A phenylalanine stands on a strand of the phage portal protein, next to a tyrosine, in a site that also takes in helices and a loop rich in charged residues. That site was the target for a 73-residue helical minibinder.

The target sequence: MSSLKAFLNPIQTENREVFISDRFQENGEKVPFVIRPISQDENETIIRKHTKKDKKKENEYFDRVAYNQDLVSTAVVEPDLKSDELQRAYGVIGESKLLAKMLYVGEYADLMKEVQELSGLDKDINDDIEEAKN

The starting binder: GNEEAREIARFLRSRGQRLLLIMFLNFADELEADKRKGKISINTLENLIFLIRQLKVKGYSEIAQRVIEYAFQ

Structure prediction before any mutation:
Amino acid sequence: MSSLKAFLNPIQTENREVFISDRFQENGEKVPFVIRPISQDENETIIRKHTKKDKKKENEYFDRVAYNQDLVSTAVVEPDLKSDELQRAYGVIGESKLLAKMLYVGEYADLMKEVQELSGLDKDINDDIEEAKN
Amino acid sequence: GNEEAREIARFLRSRGQRLLLIMFLNFADELEADKRKGKISINTLENLIFLIRQLKVKGYSEIAQRVIEYAFQ
């Protein structure tokens, strides 16, 4: 197949530096977050992790909030959210709790948007919904 | 639910899309409850947006459109 080499050696989407807040500085210079793209396999793994059987019902339940928290924290390469020192400084245990403690509401929303954009999860959904509403 | 909801669920089941099926059924139950109360909650709308995103990622844009139409019928 003439296309095989392209699929064996794809161009990798690079990590992205994102300046979420001026609050994070070193020597007077802003320090960005670094995020990476999330693969389809990773996305489905996180979805499955947060899909649980409801003991009071016969059906399974998907926890969208927990998924979103896990997705964003999984995408963050810098700062290292697994750092014991960093988690202790914020008085939490766990990457997603650390991120939620570190960022204000708007900063967290901005980071989520960047993660979704880098991984292609932000397709033209709002337009489709607005058209259906009309 | 109504016939459109059953058709969407049947399609997702026939394609072996267990996770999408779970998400759709959860959404449909919440939507129907919200409609009986006379207003669609923000949580239900956020669940709709999330479901549409996952359908499009999987290449089911036609089904995503049907879910949107079901939601606002």
């Amino acid at each position: 197949m003439s296309s095989l080499k392209a699929f064996l050696n794809p161009i990798q989407t690079e990590n992205r530096e994102v300046f979420i807040s001026d609050r994070f500085q070193e020597n007077g210079e802003k320090v960005p977050f670094v995020i990476r793209p999330i693969s389809q396999d990773e996305n489905e793994t996180i979805i499955r992790k947060h899909t649980k059987k409801d003991k009071k019902k016969e059906n399974e339940y998907f926890d969208r909030v927990a998924y979103n928290q896990d997705l964003v924290s999984t995408a963050v390469v810098e700062p290292d959210l697994k750092s014991d020192e960093l988690q202790r400084a914020y008085g939490v245990i766990g990457e997603s709790k650390l991120l939620a403690k570190m960022l204000y509401v708007g900063e967290y929303a901005d980071l989520m948007k960047e993660v979704q954009e880098l991984s292609g999860l932000d397709k033209d959904i709002n337009d489709d919904i607005e058209e259906a509403k009309n | 639910g109504n016939e459109e909801a059953r058709e969407i669920a049947r399609f997702l089941r026939s394609r072996g899309q267990r996770l999408l099926l779970i998400m759709f059924l959860n959404f449909a139950d919440e939507l129907e409850a919200d409609k009986r109360k006379g207003k669609i909650s923000i949580n239900t709308l956020e669940n709709l947006i999330f479901l549409i995103r996952q359908l499009k990622v999987k290449g089911y844009s036609e089904i995503a459109q049907r879910v949107i139409e079901y939601a606002f019928q």

In each round, a script made substitutions in the best binder so far, called the parent. All structures and effects came from computation, and none was measured by experiment.

## Round 1: Asn26

The first substitution took asparagine 26 to serine, in the binder's second helix. The starting design could not be placed reliably on the target, so Asn26 had no known partners. The variant's predicted affinity came out behind the parent's. Its placement was also uncertain, leaving no contacts to explain the loss.

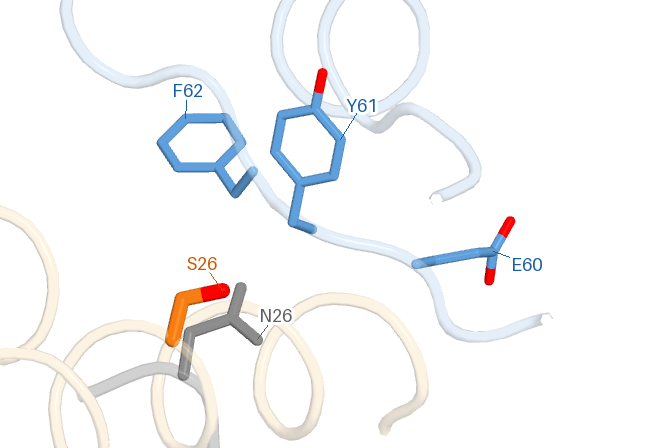
Asparagine 26 to serine, with the old side chain in gray, the new one in orange, and target residues Glu60, Tyr61 and Phe62 in blue. Dashes in these pictures mark polar contacts in a single prediction; only those that persist from model to model count as bonds in the text.

## Round 2: Arg18

Changing arginine 18 to aspartate reversed a charge on the same helix. It had a neutral influence on predicted binding, and the binder's position remained unresolved.

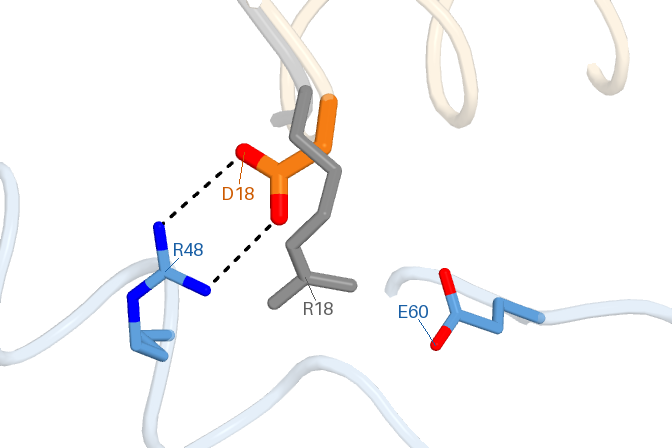
Arginine 18 to aspartate, with target residues Arg48 and Glu60.

## Round 3: Lys56

In the third helix, lysine 56 to methionine removed a positive charge. Taken on its own, it appeared binding-neutral in the model. There was still no dependable interface, and the starting design remained the parent.

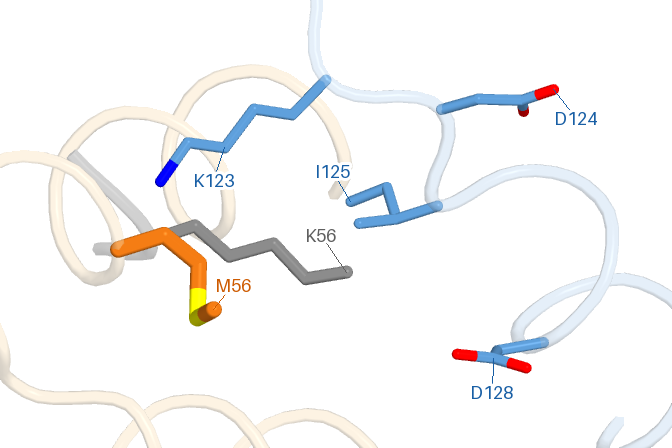
Lysine 56 to methionine, with target residues Lys123, Asp124, Ile125 and Asp128.

## Round 4: Asn26 and Lys58

This round paired asparagine 26 to glutamine with lysine 58 to methionine, in the third helix. The variant was predicted to engage the target more strongly than the parent did, and it became the new parent.

The binder now had a defined position. Gln26 lay against the target's Tyr61 and hydrogen-bonded to the backbone of Phe62, the strand's phenylalanine, while Met58 only grazed the target's Gln40. Glutamine's extra carbon may have brought the amide within reach of the strand, although neither substitution was tested alone.

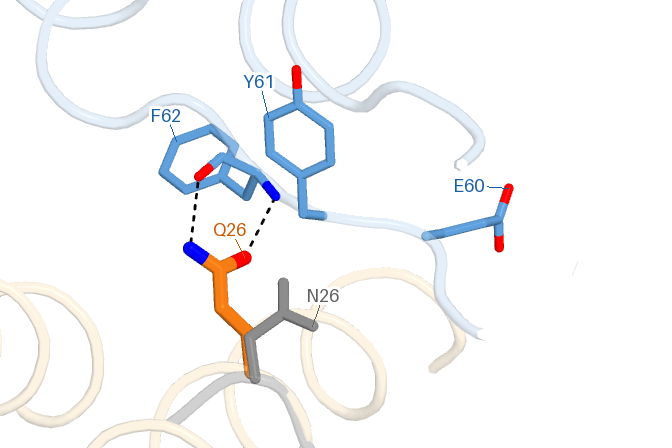
Asparagine 26 to glutamine, with target residues Glu60, Tyr61 and Phe62.

## Round 5: Ile22

Isoleucine 22 to arginine replaced a second-helix residue that rested on the target's Thr51 and Glu60. Predicted affinity came out far behind the parent's. The complex lost its definition, perhaps because a long, charged side chain could not fit where the compact isoleucine had.

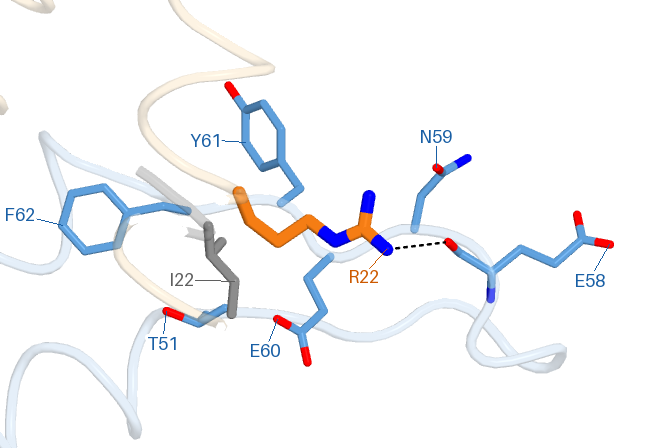
Isoleucine 22 to arginine, with target residues including Thr51, Glu60, Tyr61 and Phe62.

## Round 6: Leu19

One turn away, leucine 19 to methionine altered a contact with the target's Ile47. The influence on computed binding was neutral, so the parent stayed. Met19 reached the target's Arg48 and Thr51 as well as Ile47, but touching more surface brought no evident benefit.

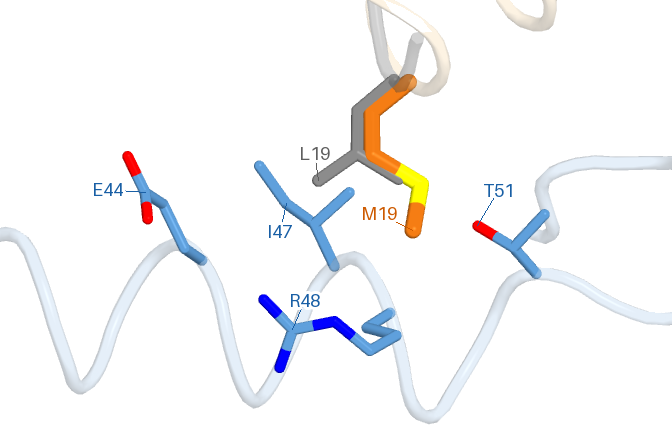
Leucine 19 to methionine, with target residues Glu44, Ile47, Arg48 and Thr51.

## Round 7: Gln26

Glutamine 26 to glutamate put a charge on the side chain that met the target's Tyr61 and Phe62 backbone. On its own, this appeared to disfavor binding in the model.

Glu26 was modelled with both contacts intact, while packing shifted along the binder's third helix. A charged glutamate cannot donate a hydrogen bond as glutamine can, and it may also have been repelled by the target's nearby Glu60.

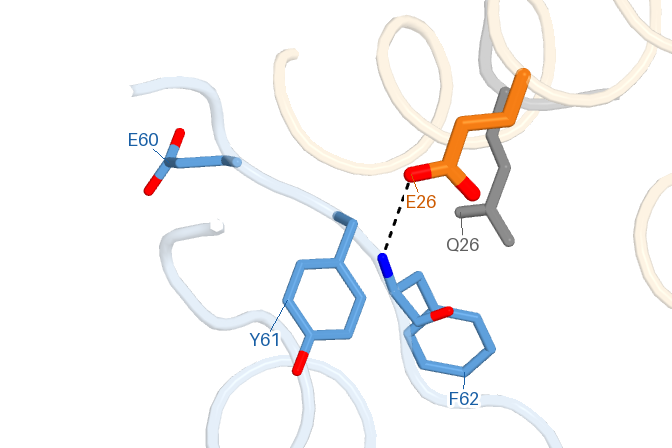
Glutamine 26 to glutamate, with target residues Glu60, Tyr61 and Phe62.

## Round 8: Ile52

Isoleucine 52 to arginine changed a third-helix residue that leaned on the target's Ile125. The variant was predicted to bind about as strongly as the parent and was not kept. Arg52 formed a salt bridge with the target's Asp128, but the binder's Lys56, Val57 and Ile68 each gave up some packing. Gain and loss may have cancelled.

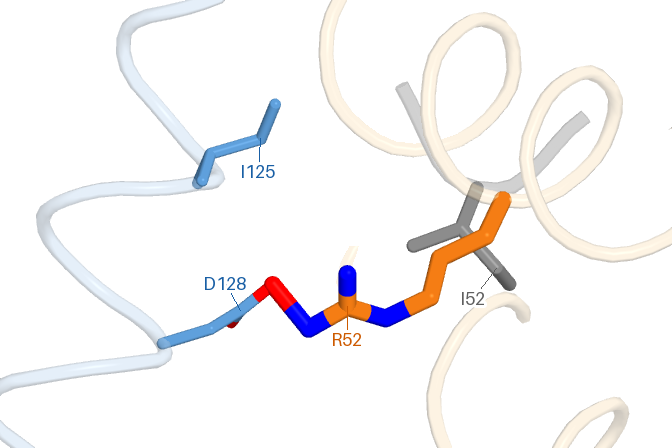
Isoleucine 52 to arginine, with target residues Ile125 and Asp128.

## Round 9: Ile22 and Asn47

Isoleucine 22 to methionine came with asparagine 47 to aspartate. Ile22 had touched the target's Thr51 and Glu60, and Asn47, in the third helix, had hydrogen-bonded to the target's Arg64. The pair's predicted affinity came out behind the parent's.

Met22 extended its packing to the target's Tyr61 and Phe62, and Asp47 made a salt bridge with Arg64. These attractive-looking contacts did not explain the decline, and neither substitution could be singled out.

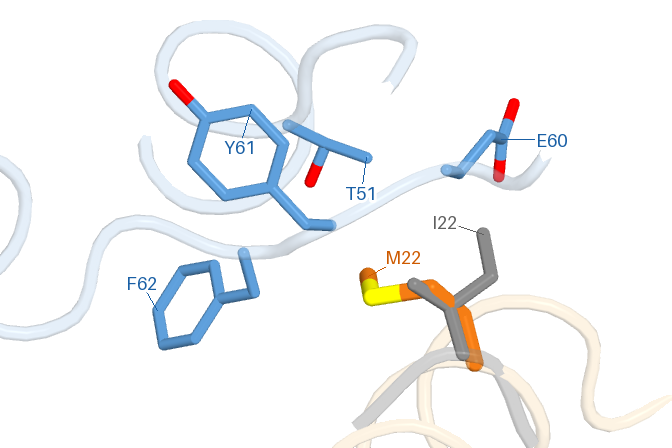
Isoleucine 22 to methionine, with target residues Thr51, Glu60, Tyr61 and Phe62.

## Round 10: Arg18 and Asn47

Next came arginine 18 to histidine and asparagine 47 to lysine. Arg18 had formed a salt bridge with the target's Glu60, and Asn47 its hydrogen bond to the target's Arg64. Together the substitutions disfavored predicted binding.

His18 held Glu60 through packing and a hydrogen bond, while Lys47 hardly met Arg64. Placing like charges side by side was a plausible cost, though the histidine may have contributed.

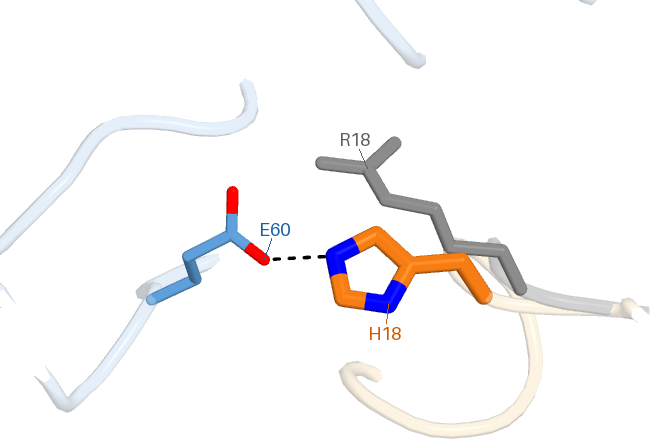
Arginine 18 to histidine, with target residue Glu60.

## Round 11: Gln26 and Ile68

Glutamine 26 to leucine, opposite the target's strand, was combined with isoleucine 68 to methionine in the fourth helix. Ile68 had nestled against the target's Asp128, Ile129 and Ala132. Taken together, they appeared to disfavor binding strongly in the model. No reliable complex remained. Leucine's side chain cannot hydrogen-bond to the strand, but this round could not separate that from the change at position 68.

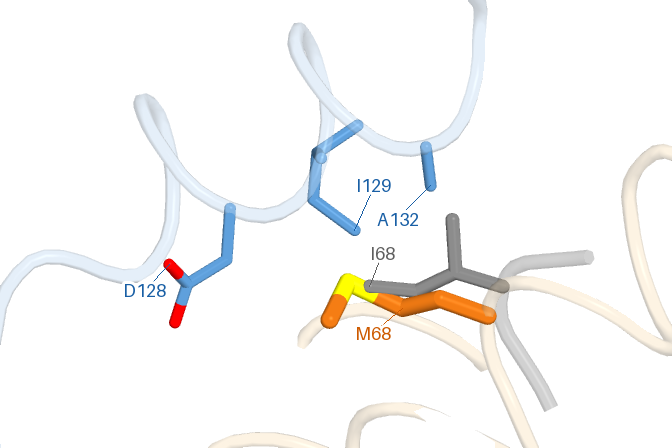
Isoleucine 68 to methionine, with target residues Asp128, Ile129 and Ala132.

## Round 12: Ile22 and Gln26

Isoleucine 22 to leucine and glutamine 26 to glutamate changed neighbors that between them covered the target's Thr51 and Glu60 through Phe62. The variant was predicted to engage the target less strongly than the parent did. Its placement became uncertain, which had not happened with Glu26 alone, hinting that isoleucine's particular branching helped seat the helix.

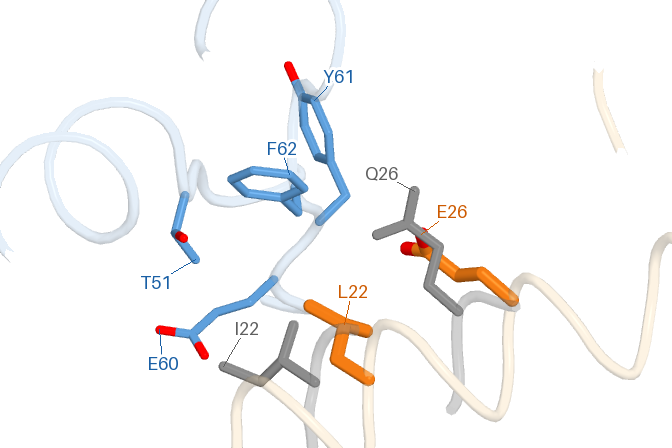
Isoleucine 22 to leucine and glutamine 26 to glutamate, with target residues Thr51, Glu60, Tyr61 and Phe62.

## Round 13: Leu19 and Glu46

Leucine 19 to lysine was paired with glutamate 46 to tyrosine. Leu19 had touched the target's Ile47, and Glu46, in the third helix, had formed a salt bridge with the target's Arg64. Computed affinity fell far behind the parent's, and the binder had no clear position. Either a charge beside hydrophobic Ile47 or the loss of Arg64's acidic partner could have been responsible.

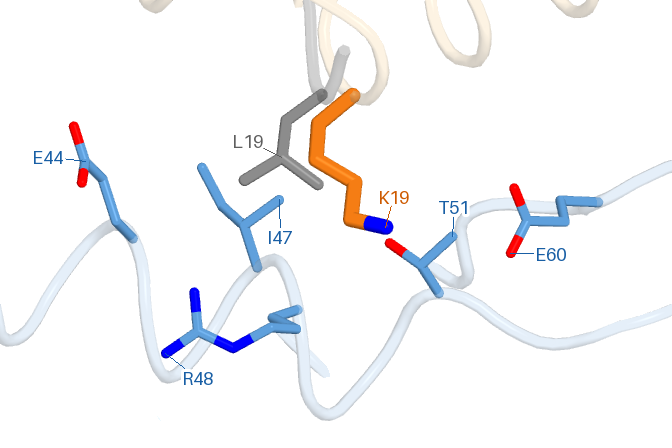
Leucine 19 to lysine, with target residues including Glu44, Ile47 and Arg48.

## Round 14: Gln26

Glutamine 26 to leucine now came alone, at the contact with the target's Tyr61 and Phe62. It strongly disfavored predicted binding and left the complex unresolved. This substitution was therefore enough to cause a loss like that of round 11, probably because leucine offers bulk without a hydrogen-bonding group.

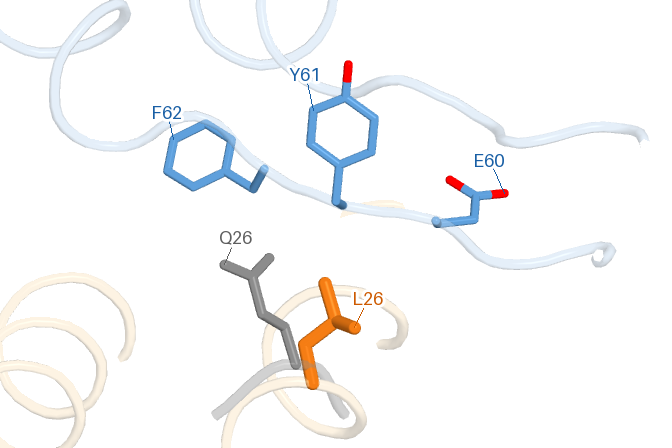
Glutamine 26 to leucine, with target residues Glu60, Tyr61 and Phe62.

## Round 15: Gln26

Glutamine 26 to serine swapped the amide that bonded to the target's Phe62 backbone for a short hydroxyl. By itself, it appeared to weaken modelled binding greatly, again with no trustworthy placement. Considering asparagine, glutamate and leucine too, the position seemed to need both glutamine's reach and its neutral amide.

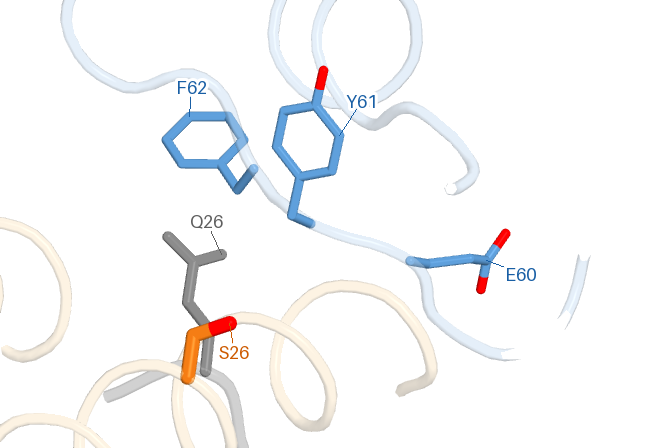
Glutamine 26 to serine, with target residues Glu60, Tyr61 and Phe62.

## Round 16: Leu19 and Gln54

Leucine 19 to valine, at the contact with the target's Ile47, accompanied glutamine 54 to methionine in the third helix. Gln54 had only brushed the target's Asn43, Ile47, Tyr67 and Leu121. The variant was predicted to bind about as strongly as the parent, which was retained.

Val19 still met Ile47, and Met54 made the same faint contacts. Among other small losses, Gln26 no longer lay against the target's Tyr61, suggesting that this packing mattered less than its hydrogen bond.

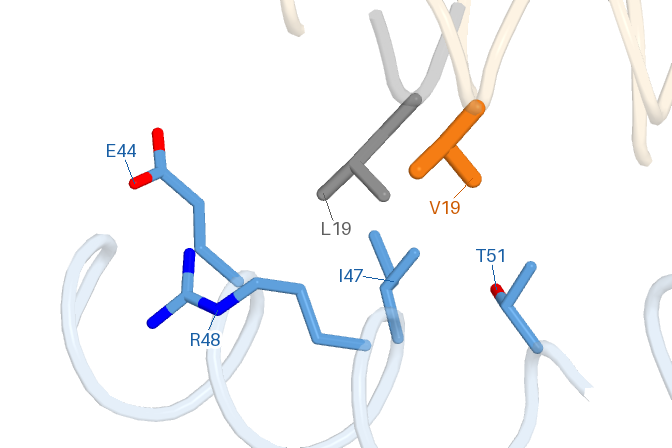
Leucine 19 to valine, with target residues Glu44, Ile47, Arg48 and Thr51.

## Round 17: Phe72

Phenylalanine 72 to leucine trimmed a fourth-helix side chain that pressed on the target's Ile129 and Lys133. Predicted affinity came out far ahead, and the variant became the parent.

Leu72 touched the target's Ala132 instead. Elsewhere, the binder's Arg53 gained packing against the target's loop at Asp122 and Lys123, and its Lys56 left the target's Ile125. Removing the bulky ring may have let the binder settle more comfortably against this region.

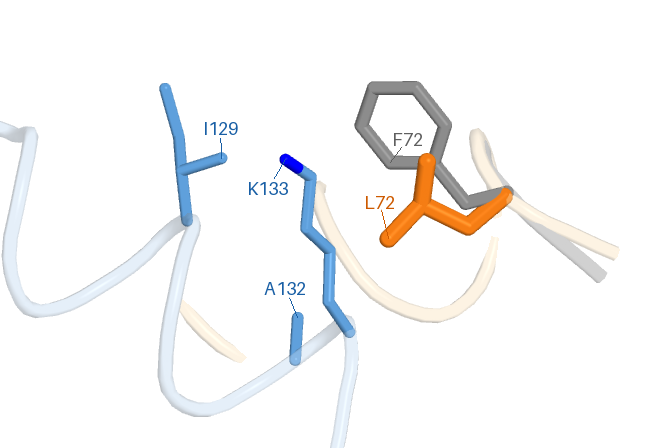
Phenylalanine 72 to leucine, with target residues Ile129, Ala132 and Lys133.

## Round 18: Lys56

The next substitution was lysine 56 to valine. Lys56 had lain along the target's Lys123, hydrogen-bonded to its Asp124 backbone and formed a salt bridge with its Asp128. The change strongly disfavored predicted binding.

Val56 kept only packing against Asp128, and the binder's Arg53 lost contacts with the loop. Valine presumably lacked the length and charge to hold this region. Removing the same charge in round 3 had been neutral, perhaps because that design had no settled interface to lose.

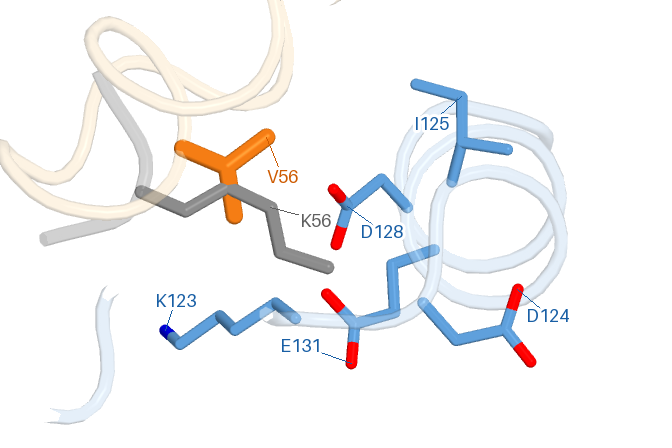
Lysine 56 to valine, with target residues including Lys123, Asp124 and Asp128.

## Round 19: Met23

Methionine 23 to proline replaced a second-helix residue that touched the target's Ile47 and Phe62. Taken on its own, it appeared to favor binding in the model, and it was carried forward.

Pro23 kept the Phe62 contact. The binder's Leu19 and Phe50 gained packing against the target's Glu44 and Ile47, respectively, and its Gln54 hydrogen-bonded to the target's Tyr67. Some contacts went, including the salt bridge from Arg18 to the target's Glu60. Proline usually strains a helix, but here its compact ring may have let its neighbors move closer.

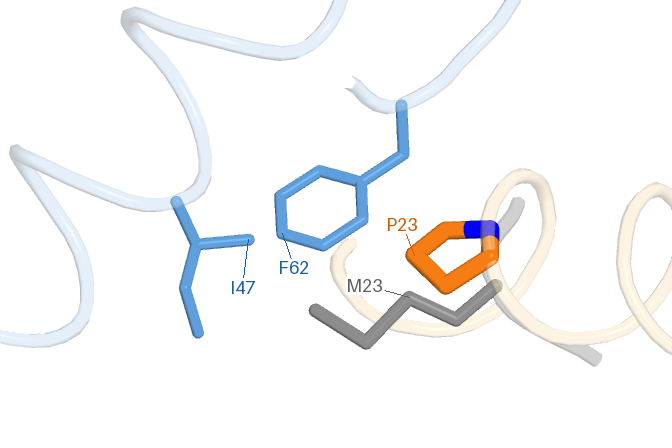
Methionine 23 to proline, with target residues Ile47 and Phe62.

## What the target wanted

The best design came from round 19 and carried Pro23, Gln26, Met58 and Leu72. It had a confidently modelled interface and far better predicted binding than the start.

Its sequence: GNEEAREIARFLRSRGQRLLLIPFLQFADELEADKRKGKISINTLENLIFLIRQLKVMGYSEIAQRVIEYALQ

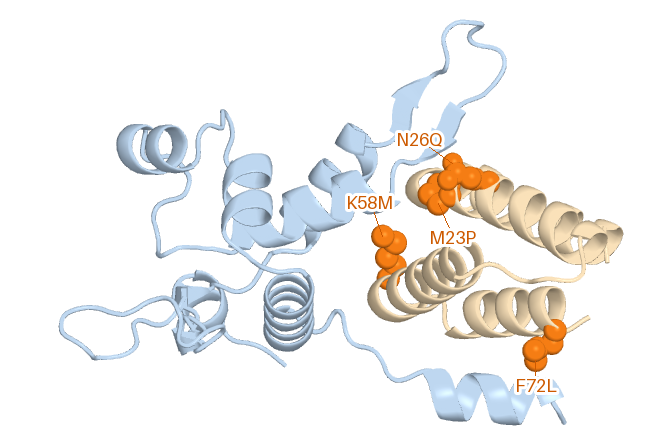
The final complex, with the target in pale blue, the binder in pale orange, and side chains that differ from the start as orange spheres.

At the target's strand, the predictions favored glutamine at binder position 26, bonding to the Phe62 backbone, with isoleucine at 22 and proline at 23 packing nearby. Binder position 19 tolerated several hydrophobic side chains against the target's Ile47. In the middle of the site, the binder's Phe50 lay among the target's Ile47, Phe62, Arg64 and Tyr67. The binder's acidic Glu46 and neutral Asn43 and Asn47 surrounded that arginine, and its Gln54 hydrogen-bonded to the target's Asn43 and Tyr67.

At the target's loop and the helix after it, the predictions favored the long, positive Lys56 on the binder, supported by Arg53. Hydrophobic packing came from the binder's Ile52, Val57 and Ile68, and leucine was much preferred to phenylalanine at 72.

They disfavored a shorter, acidic or hydrophobic residue at binder position 26, arginine at 22 and valine at 56. Lysine at 19, tyrosine at 46 and either charge at 47 also deserved caution, though each was tested only alongside another substitution.